Tuning an antibody Fv against an SOS-response repressor

The target was an SOS-response transcriptional repressor, or possibly one domain of it: MPYLNLKGEMAKRNVHIEDISKLLDLHRNSVANKINGKSSFSISEAFKIRNAFFAGEDIEYLFKKE

The starting Fv, numbered sequentially along each chain, was: VH: QVQLQQSGPGLVKPSQTLSLTCAISGDSVSAIKRIWNWIRQSPSRGLEWLGRILYFSRFFNDYALSVKSRITINPDTSKNQFSLQLNSVTPEDTAVYYCARDLNANPLIFGIWGQGTLVTVSS VL: DIQMTQSPSSLSASVGDRVTITCRASQTIYDGLAWYQQKPGKAPKLLIYARSKLQSGVPSRFSGSGSGTDFTLTISSLQPEDFATYYCQQWNQPPTFGQGTKVEIK

In silico complex, binder last:
């Protein structure tokens, strides 16, 4: 299941897969797979993403899978 | 070794604009994954995060809600600096102002701080 | 905003004492907590981040622990240079700080 709220907030703020790739030191394909639910973000990765690009958003909202 | 050196006036009159500059040595304001913050400290409100800039595919800005309508933080890549402008100040804005860089790969954890600048807002 | 409440506001201790400072968050912050030391006239200095990770160059007598909403900074054997005010800080929406704990050496 994709992280739909994350994708929506990325679109809203113009945060691209490239930005998250640079933040986490991961290949773009790895980030794309995580965003689309083919693999998961770790808790540490989720906090880094929220704290870098989505300060003010609730972590459980942002990384809800549905 | 990264150092942050602050400059700017220590006395500002009410309704005017508070302006401070943070000069960076040993790093670059536009380096990838660098996050640059302003934080202030007063006896009445303690330590208070004001906002930041960060560079990835572009510069992003985030400002504390309490000051969002009055604050601007800008990079100056040619001088390797970043600035704080806080408009329409009142005596409640009297504080020691700090610039700070986040700890590498850990946003919102402040690993390197400037020396601090006392700004008094008074007639 | 997440409110951070420190206890105590101040304490006096002798060199060699074990000192414990607590910090309570108004809601769960997981491991998103940092501790800072501030000496008079100086900027805060990062001691501990991610609840218990010791920053480079910080003496091992400093440690952090806790979970959920309750967190502790411990100085295992207080030294004269540890006279300072200590602040906790949470790294969630927006980052907020405790009001500080002043440690005075007897």
């Amino acid at each position: 299941m994709p992280y739909l709220n994350l994708k929506g907030e990325m679109a809203k703020r113009n945060v691209h897969i490239e930005d998250i790739s640079k933040l986490l030191d991961l290949h773009r394909n790895s980030v794309a797979n995580k965003i689309n639910g083919k693999s998961s973000f770790s808790i540490s990765e989720a906090f880094k993403i929220r704290n870098a690009f989505f300060a003010g958003e609730d972590i459980e909202y942002l990384f809800k899978k549905e | 070794q990264v150092q942050l050196q602050q400059s700017g006036p220590g006395l500002v009159k009410p309704s005017q604009t508070l302006s401070l500059t943070c000069a960076i040595s040993g790093d670059s304001v536009s380096a990838i994954k660098r996050i640059w913050n302003w934080i202030r400290q007063s006896p009445s409100r303690g330590l208070e995060w004001l906002g930041r800039i960060l560079y990835f595919s572009r510069f992003f800005n985030d400002y504390a809600l309490s000051v969002k309508s009055r604050i601007t933080i800008n990079p100056d890549t040619s001088k390797n600096q970043f600035s704080l402008q806080l408009n329409s100040v009142t005596p409640e804005d009297t504080a020691v102002y700090y610039c700070a860089r986040d700890l590498n790969a850990n946003p919102l954890i402040f690993g390197i701080w400037g020396q601090g600048t006392l700004v008094t807002v008074s007639s | 905003d997440i409110q951070m409440t420190q206890s105590p506001s101040s304490l006096s201790a002798s060199v060699g004492d074990r000192v414990t400072i607590t910090c309570r968050a108004s809601q769960t912050i997981y491991d998103g907590l940092a501790w800072y030391q501030q000496k008079p006239g100086k900027a805060p200095k990062l001691l501990i981040y991610a609840r218990s990770k010791l920053q480079s160059g910080v003496p091992s007598r400093f440690s952090g622990s806790g979970s959920g909403t309750d967190f502790t900074l411990t100085i295992s054997s207080l030294q004269p240079e540890d006279f300072a005010t200590y602040y906790c800080q949470q790294w969630n929406q927006p980052p907020t700080f405790g009001q500080g704990t002043k440690v005075e050496i007897k």

All structures and binding effects here were computed predictions, not measurements.

The first candidate, VL Q93N, was predicted to leave binding about the same. In CDR-L3, the glutamine had only grazed target R50, G56 and D58, and the shorter asparagine rested against A55 instead. Elsewhere, VH D62 lost its salt bridge to target R13. The starting design remained the running best.

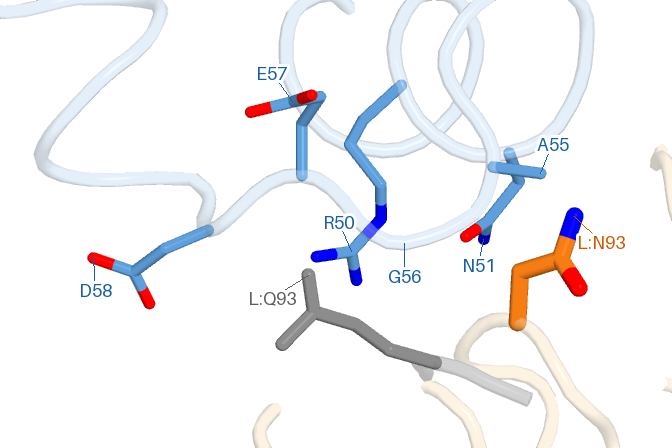
VL Q93N near target R50, A55, G56 and D58, with the old side chain gray, the new one orange and target residues blue. These views use one predicted model apiece and draw its polar contacts as dashes; the text counts only contacts that most of the models share.

Pairing VH F56E with VH F60Y was predicted to impair binding severely, and no reliable complex emerged. These CDR-H2 phenylalanines had shared target D19 and F53, with VH F56 also covering K22 and L23, and VH F60 reaching V15. A carboxylate beside acidic D19 and nonpolar side chains was a likely liability, though the tyrosine's new hydroxyl may also have hurt.

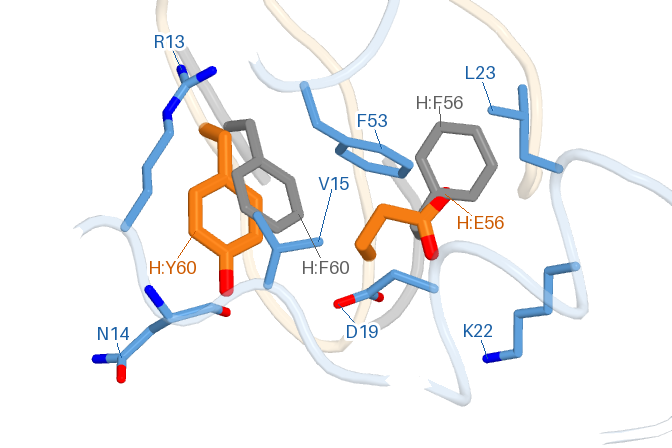
VH F56E and F60Y laid onto the earlier pose, with target V15, D19, K22, L23 and F53.

VH R58H with VL G32M was predicted to improve binding. In CDR-H2, the arginine's hydrogen bond to the backbone of target R13 gave way to a histidine lying against N14. In CDR-L1, methionine reached target F47, where glycine had made no steady contact. Covering an aromatic ring and removing a positive charge near R13 could both have helped. The pair became the running best.

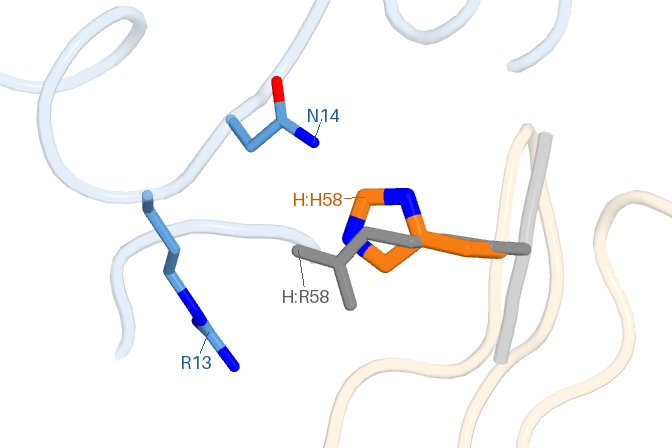
VH R58H beside target R13 and N14.

A large predicted loss of binding followed VH F60L with VL N92I. Leucine kept target F53 but no longer reached V15. In CDR-L3, isoleucine touched target R50 without the side-chain and backbone hydrogen bonds that asparagine had made. VH N61 also lost its hydrogen bond to target R13. New contacts around target N14, H16 and E18 apparently could not compensate.

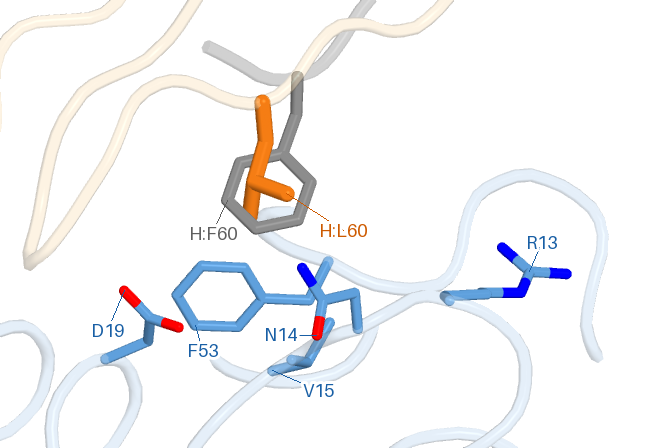
VH F60L with target V15, D19 and F53.

Next came VH L54F with VH S57T, which was predicted to improve binding. Both lay in CDR-H2. Leucine had touched target A52, whereas phenylalanine met F53, ring against ring. Threonine kept serine's hydrogen bonds to target D19, added one to H16 and nestled against E18 and D19, plausibly helped by its extra methyl group. Both edits joined the running best, with their separate shares unknown.

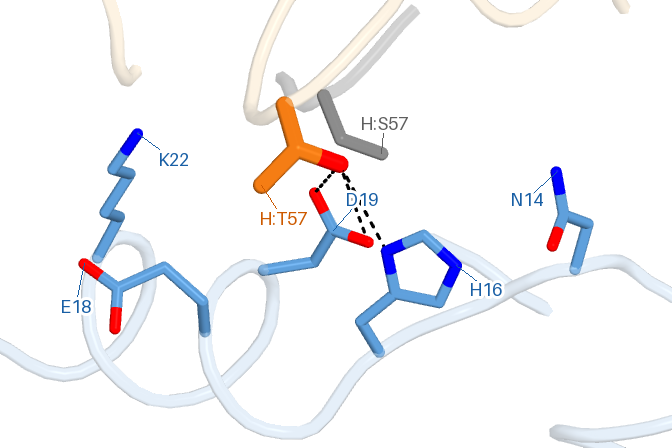
VH S57T among target H16, E18, D19 and K22.

VH K33G made little difference to predicted binding. Glycine gave up this CDR-H1 lysine's salt bridge to target D25 and its contact with L23, while VL Q93 picked up target G56. The salt bridge therefore looked dispensable, perhaps because water competes well for such charged pairs. The running best kept its lysine.

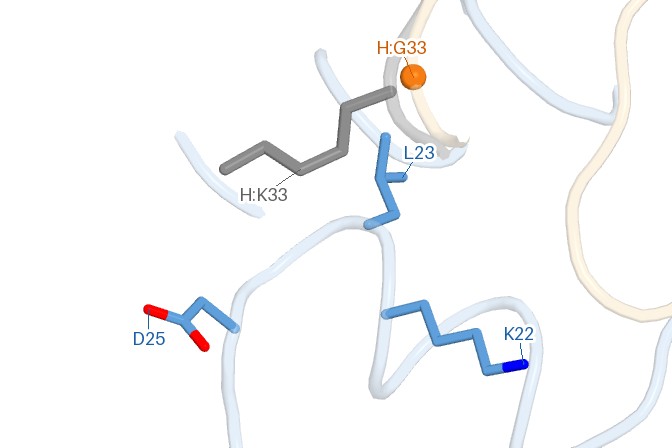
VH K33G near target K22, L23 and D25.

Combining VH R52P and VL N92Q was predicted to impair binding sharply, leaving no trustworthy model of the complex. The CDR-H2 arginine had hydrogen-bonded to the backbone of target N51 and A52, which proline cannot do. Glutamine lengthened the side chain that had bonded to target R50. Either change could have been responsible.

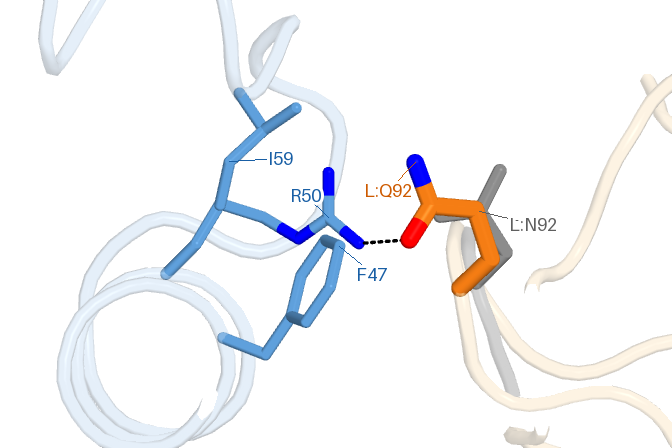
VL N92Q with target F47, R50 and I59.

The candidate carrying VH F54L and VL N92F was predicted to impair binding. The restored leucine touched target A52 and F53, but offered no aromatic face. The new VL phenylalanine reached target F47 and kept the backbone hydrogen bond to R50, while losing the side-chain one. Extra nonpolar contact at F47 seemingly did not repay those losses.

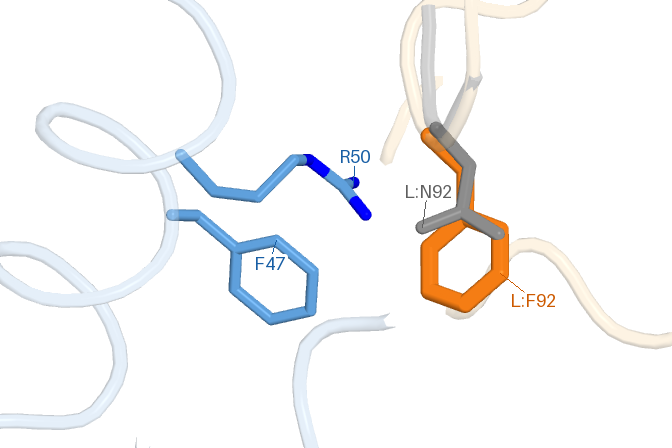
VL N92F beside target F47 and R50.

With VH F54W and VL P94D, predicted binding fell steeply and the Fv found no convincing placement. Tryptophan may have been too bulky for the spot beside target F53. Alternatively, aspartate may have disrupted CDR-L3, where the rigid proline had lain against target A55 and G56.

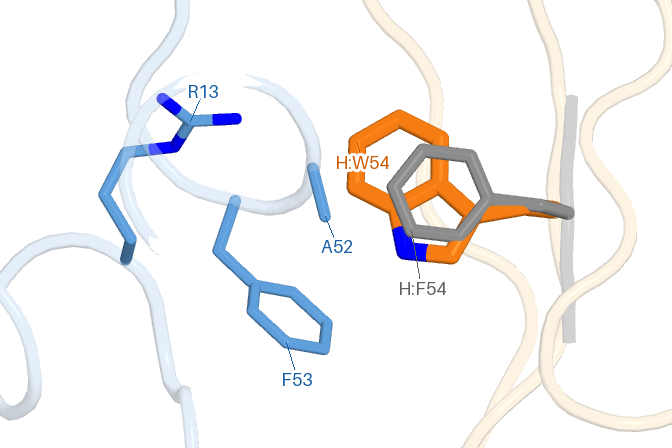
VH F54W laid onto the earlier pose, with target R13, A52 and F53.

VH H58R and VL M32G, which undid an earlier pair, were predicted to impair binding greatly. Arginine traded histidine's contacts with target N14 for a hydrogen bond to the R13 backbone, bringing like charges close together. Glycine lost the contact with target F47, and VH T57 lost its bond to target H16. This reinforced the value of the pair without separating its members.

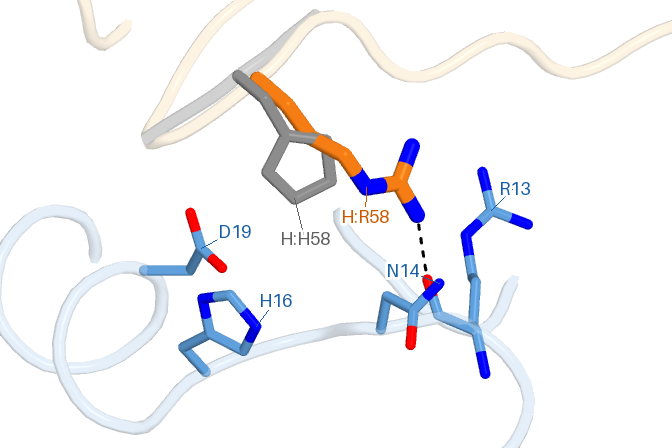
VH H58R among target R13, N14, H16 and D19.

Making VH F54L and VH F60L together was predicted to impair binding. Both leucines still touched target F53, but VH L60 fell short of V15 and D19. Nearby, VH T57 lost its bond to target H16, and VH H58 moved against that residue. Being nonpolar was apparently not enough here, and the reach of the rings probably mattered.

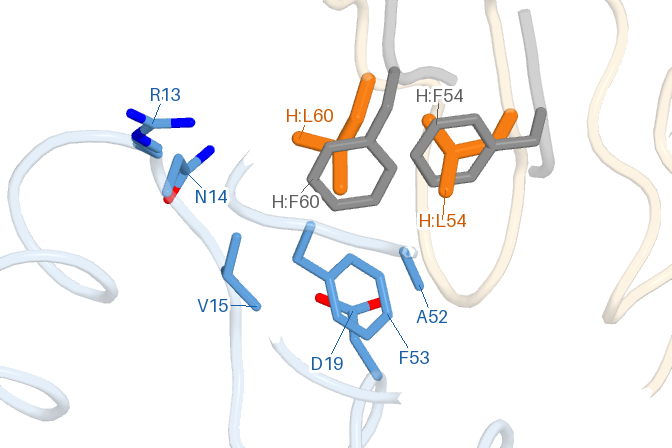
VH F60L and F54L with target V15, D19, A52 and F53.

For VH R52K with VL N92D, the prediction was severely impaired binding, with no dependable complex. Lysine kept the positive charge but lacked the broad guanidinium group that had bonded to the backbone of target N51 and A52. Aspartate might have been expected to suit target R50, yet it did not rescue the pair. Precise hydrogen-bond geometry may have counted for more than charge.

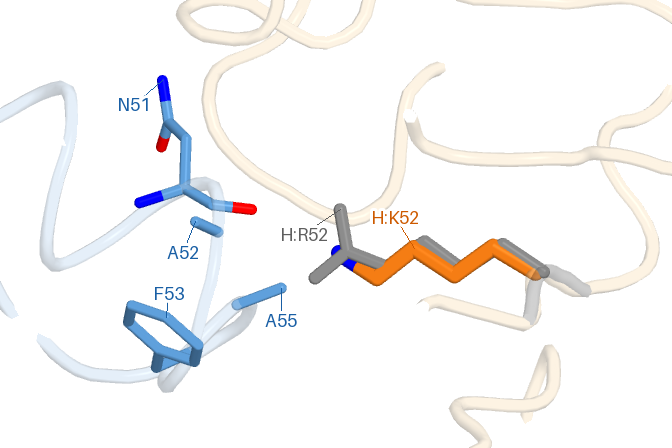
VH R52K laid onto the earlier pose, with target N51, A52, F53 and A55.

VH F56E returned alongside VH N61A and was predicted to impair binding drastically, again without a credible bound structure. The CDR-H2 asparagine had only brushed target R13, whereas the phenylalanine had covered D19, K22, L23 and F53. That made glutamate the likelier cause, although it was never tried alone.

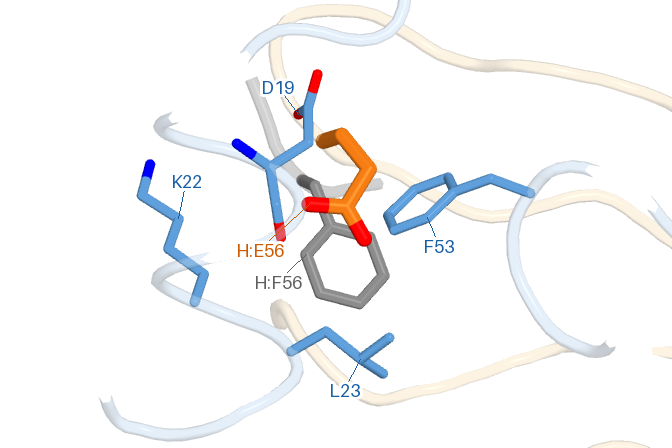
VH F56E laid onto the earlier pose, with target D19, K22, L23 and F53.

On its own, VH L108I was predicted to improve binding. In the running best, this CDR-H3 leucine had scarcely reached target N51, while isoleucine sat against it. Since the two are the same size, branching closer to the backbone presumably gave a better fit. The edit was carried forward.

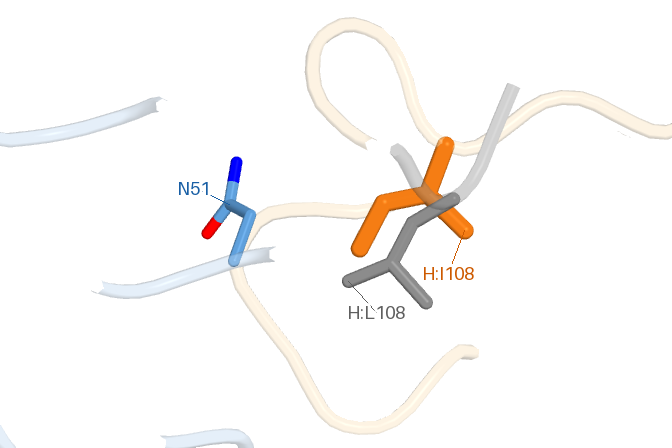
VH L108I next to target N51.

VH T57S with VL Y30I was predicted to impair binding heavily. Serine kept the hydrogen bonds to target D19 but lost threonine's close fit against E18 and D19. In CDR-L1, isoleucine failed to hold the contact that tyrosine had made with target F47. Hydrogen bonds from VH H58 to target N14 and from the VL N92 backbone to target R50 also vanished, suggesting a wider loosening.

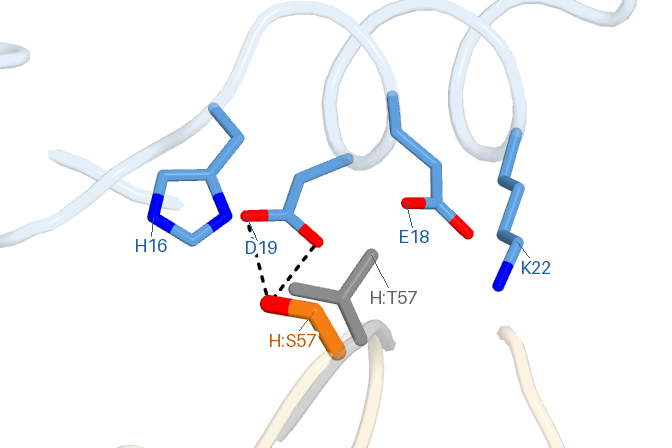
VH T57S among target H16, E18, D19 and K22.

The overall best carried VH L54F, S57T, R58H and L108I plus VL G32M, and was predicted to bind far better than the start, with a confidently modelled interface: VH: QVQLQQSGPGLVKPSQTLSLTCAISGDSVSAIKRIWNWIRQSPSRGLEWLGRIFYFTHFFNDYALSVKSRITINPDTSKNQFSLQLNSVTPEDTAVYYCARDLNANPIIFGIWGQGTLVTVSS VL: DIQMTQSPSSLSASVGDRVTITCRASQTIYDMLAWYQQKPGKAPKLLIYARSKLQSGVPSRFSGSGSGTDFTLTISSLQPEDFATYYCQQWNQPPTFGQGTKVEIK

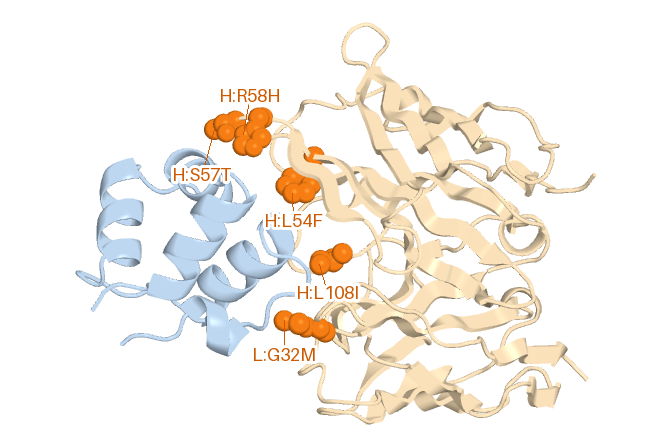
The final complex, with the target pale blue, the binder pale orange and side chains that differ from the start as orange spheres.

For this target, the predictions favored an aromatic CDR-H2, with phenylalanines at VH 54, 56 and 60 gathered around target F53 and extending toward V15 and L23. They favored threonine at VH 57 against target D19, histidine at VH 58 beside N14, and isoleucine at VH 108 against N51. On the light chain, VL Y30 and M32 covered target F47. The preferred polar anchors were VH R52, bonded to the backbone of target N51 and A52, and VL N92, bonded to target R50. VH 33 and VL 93 each tolerated the one substitution tried.

The predictions argued against acid at VH 56, leucine in place of the CDR-H2 rings, arginine at VH 58 near target R13, and even conservative replacements of the polar anchors. Candidates with VH F54W plus VL P94D, or VH T57S plus VL Y30I, also fared poorly. Most of these lessons came from paired edits, so they were firmer for the combinations than for any single residue.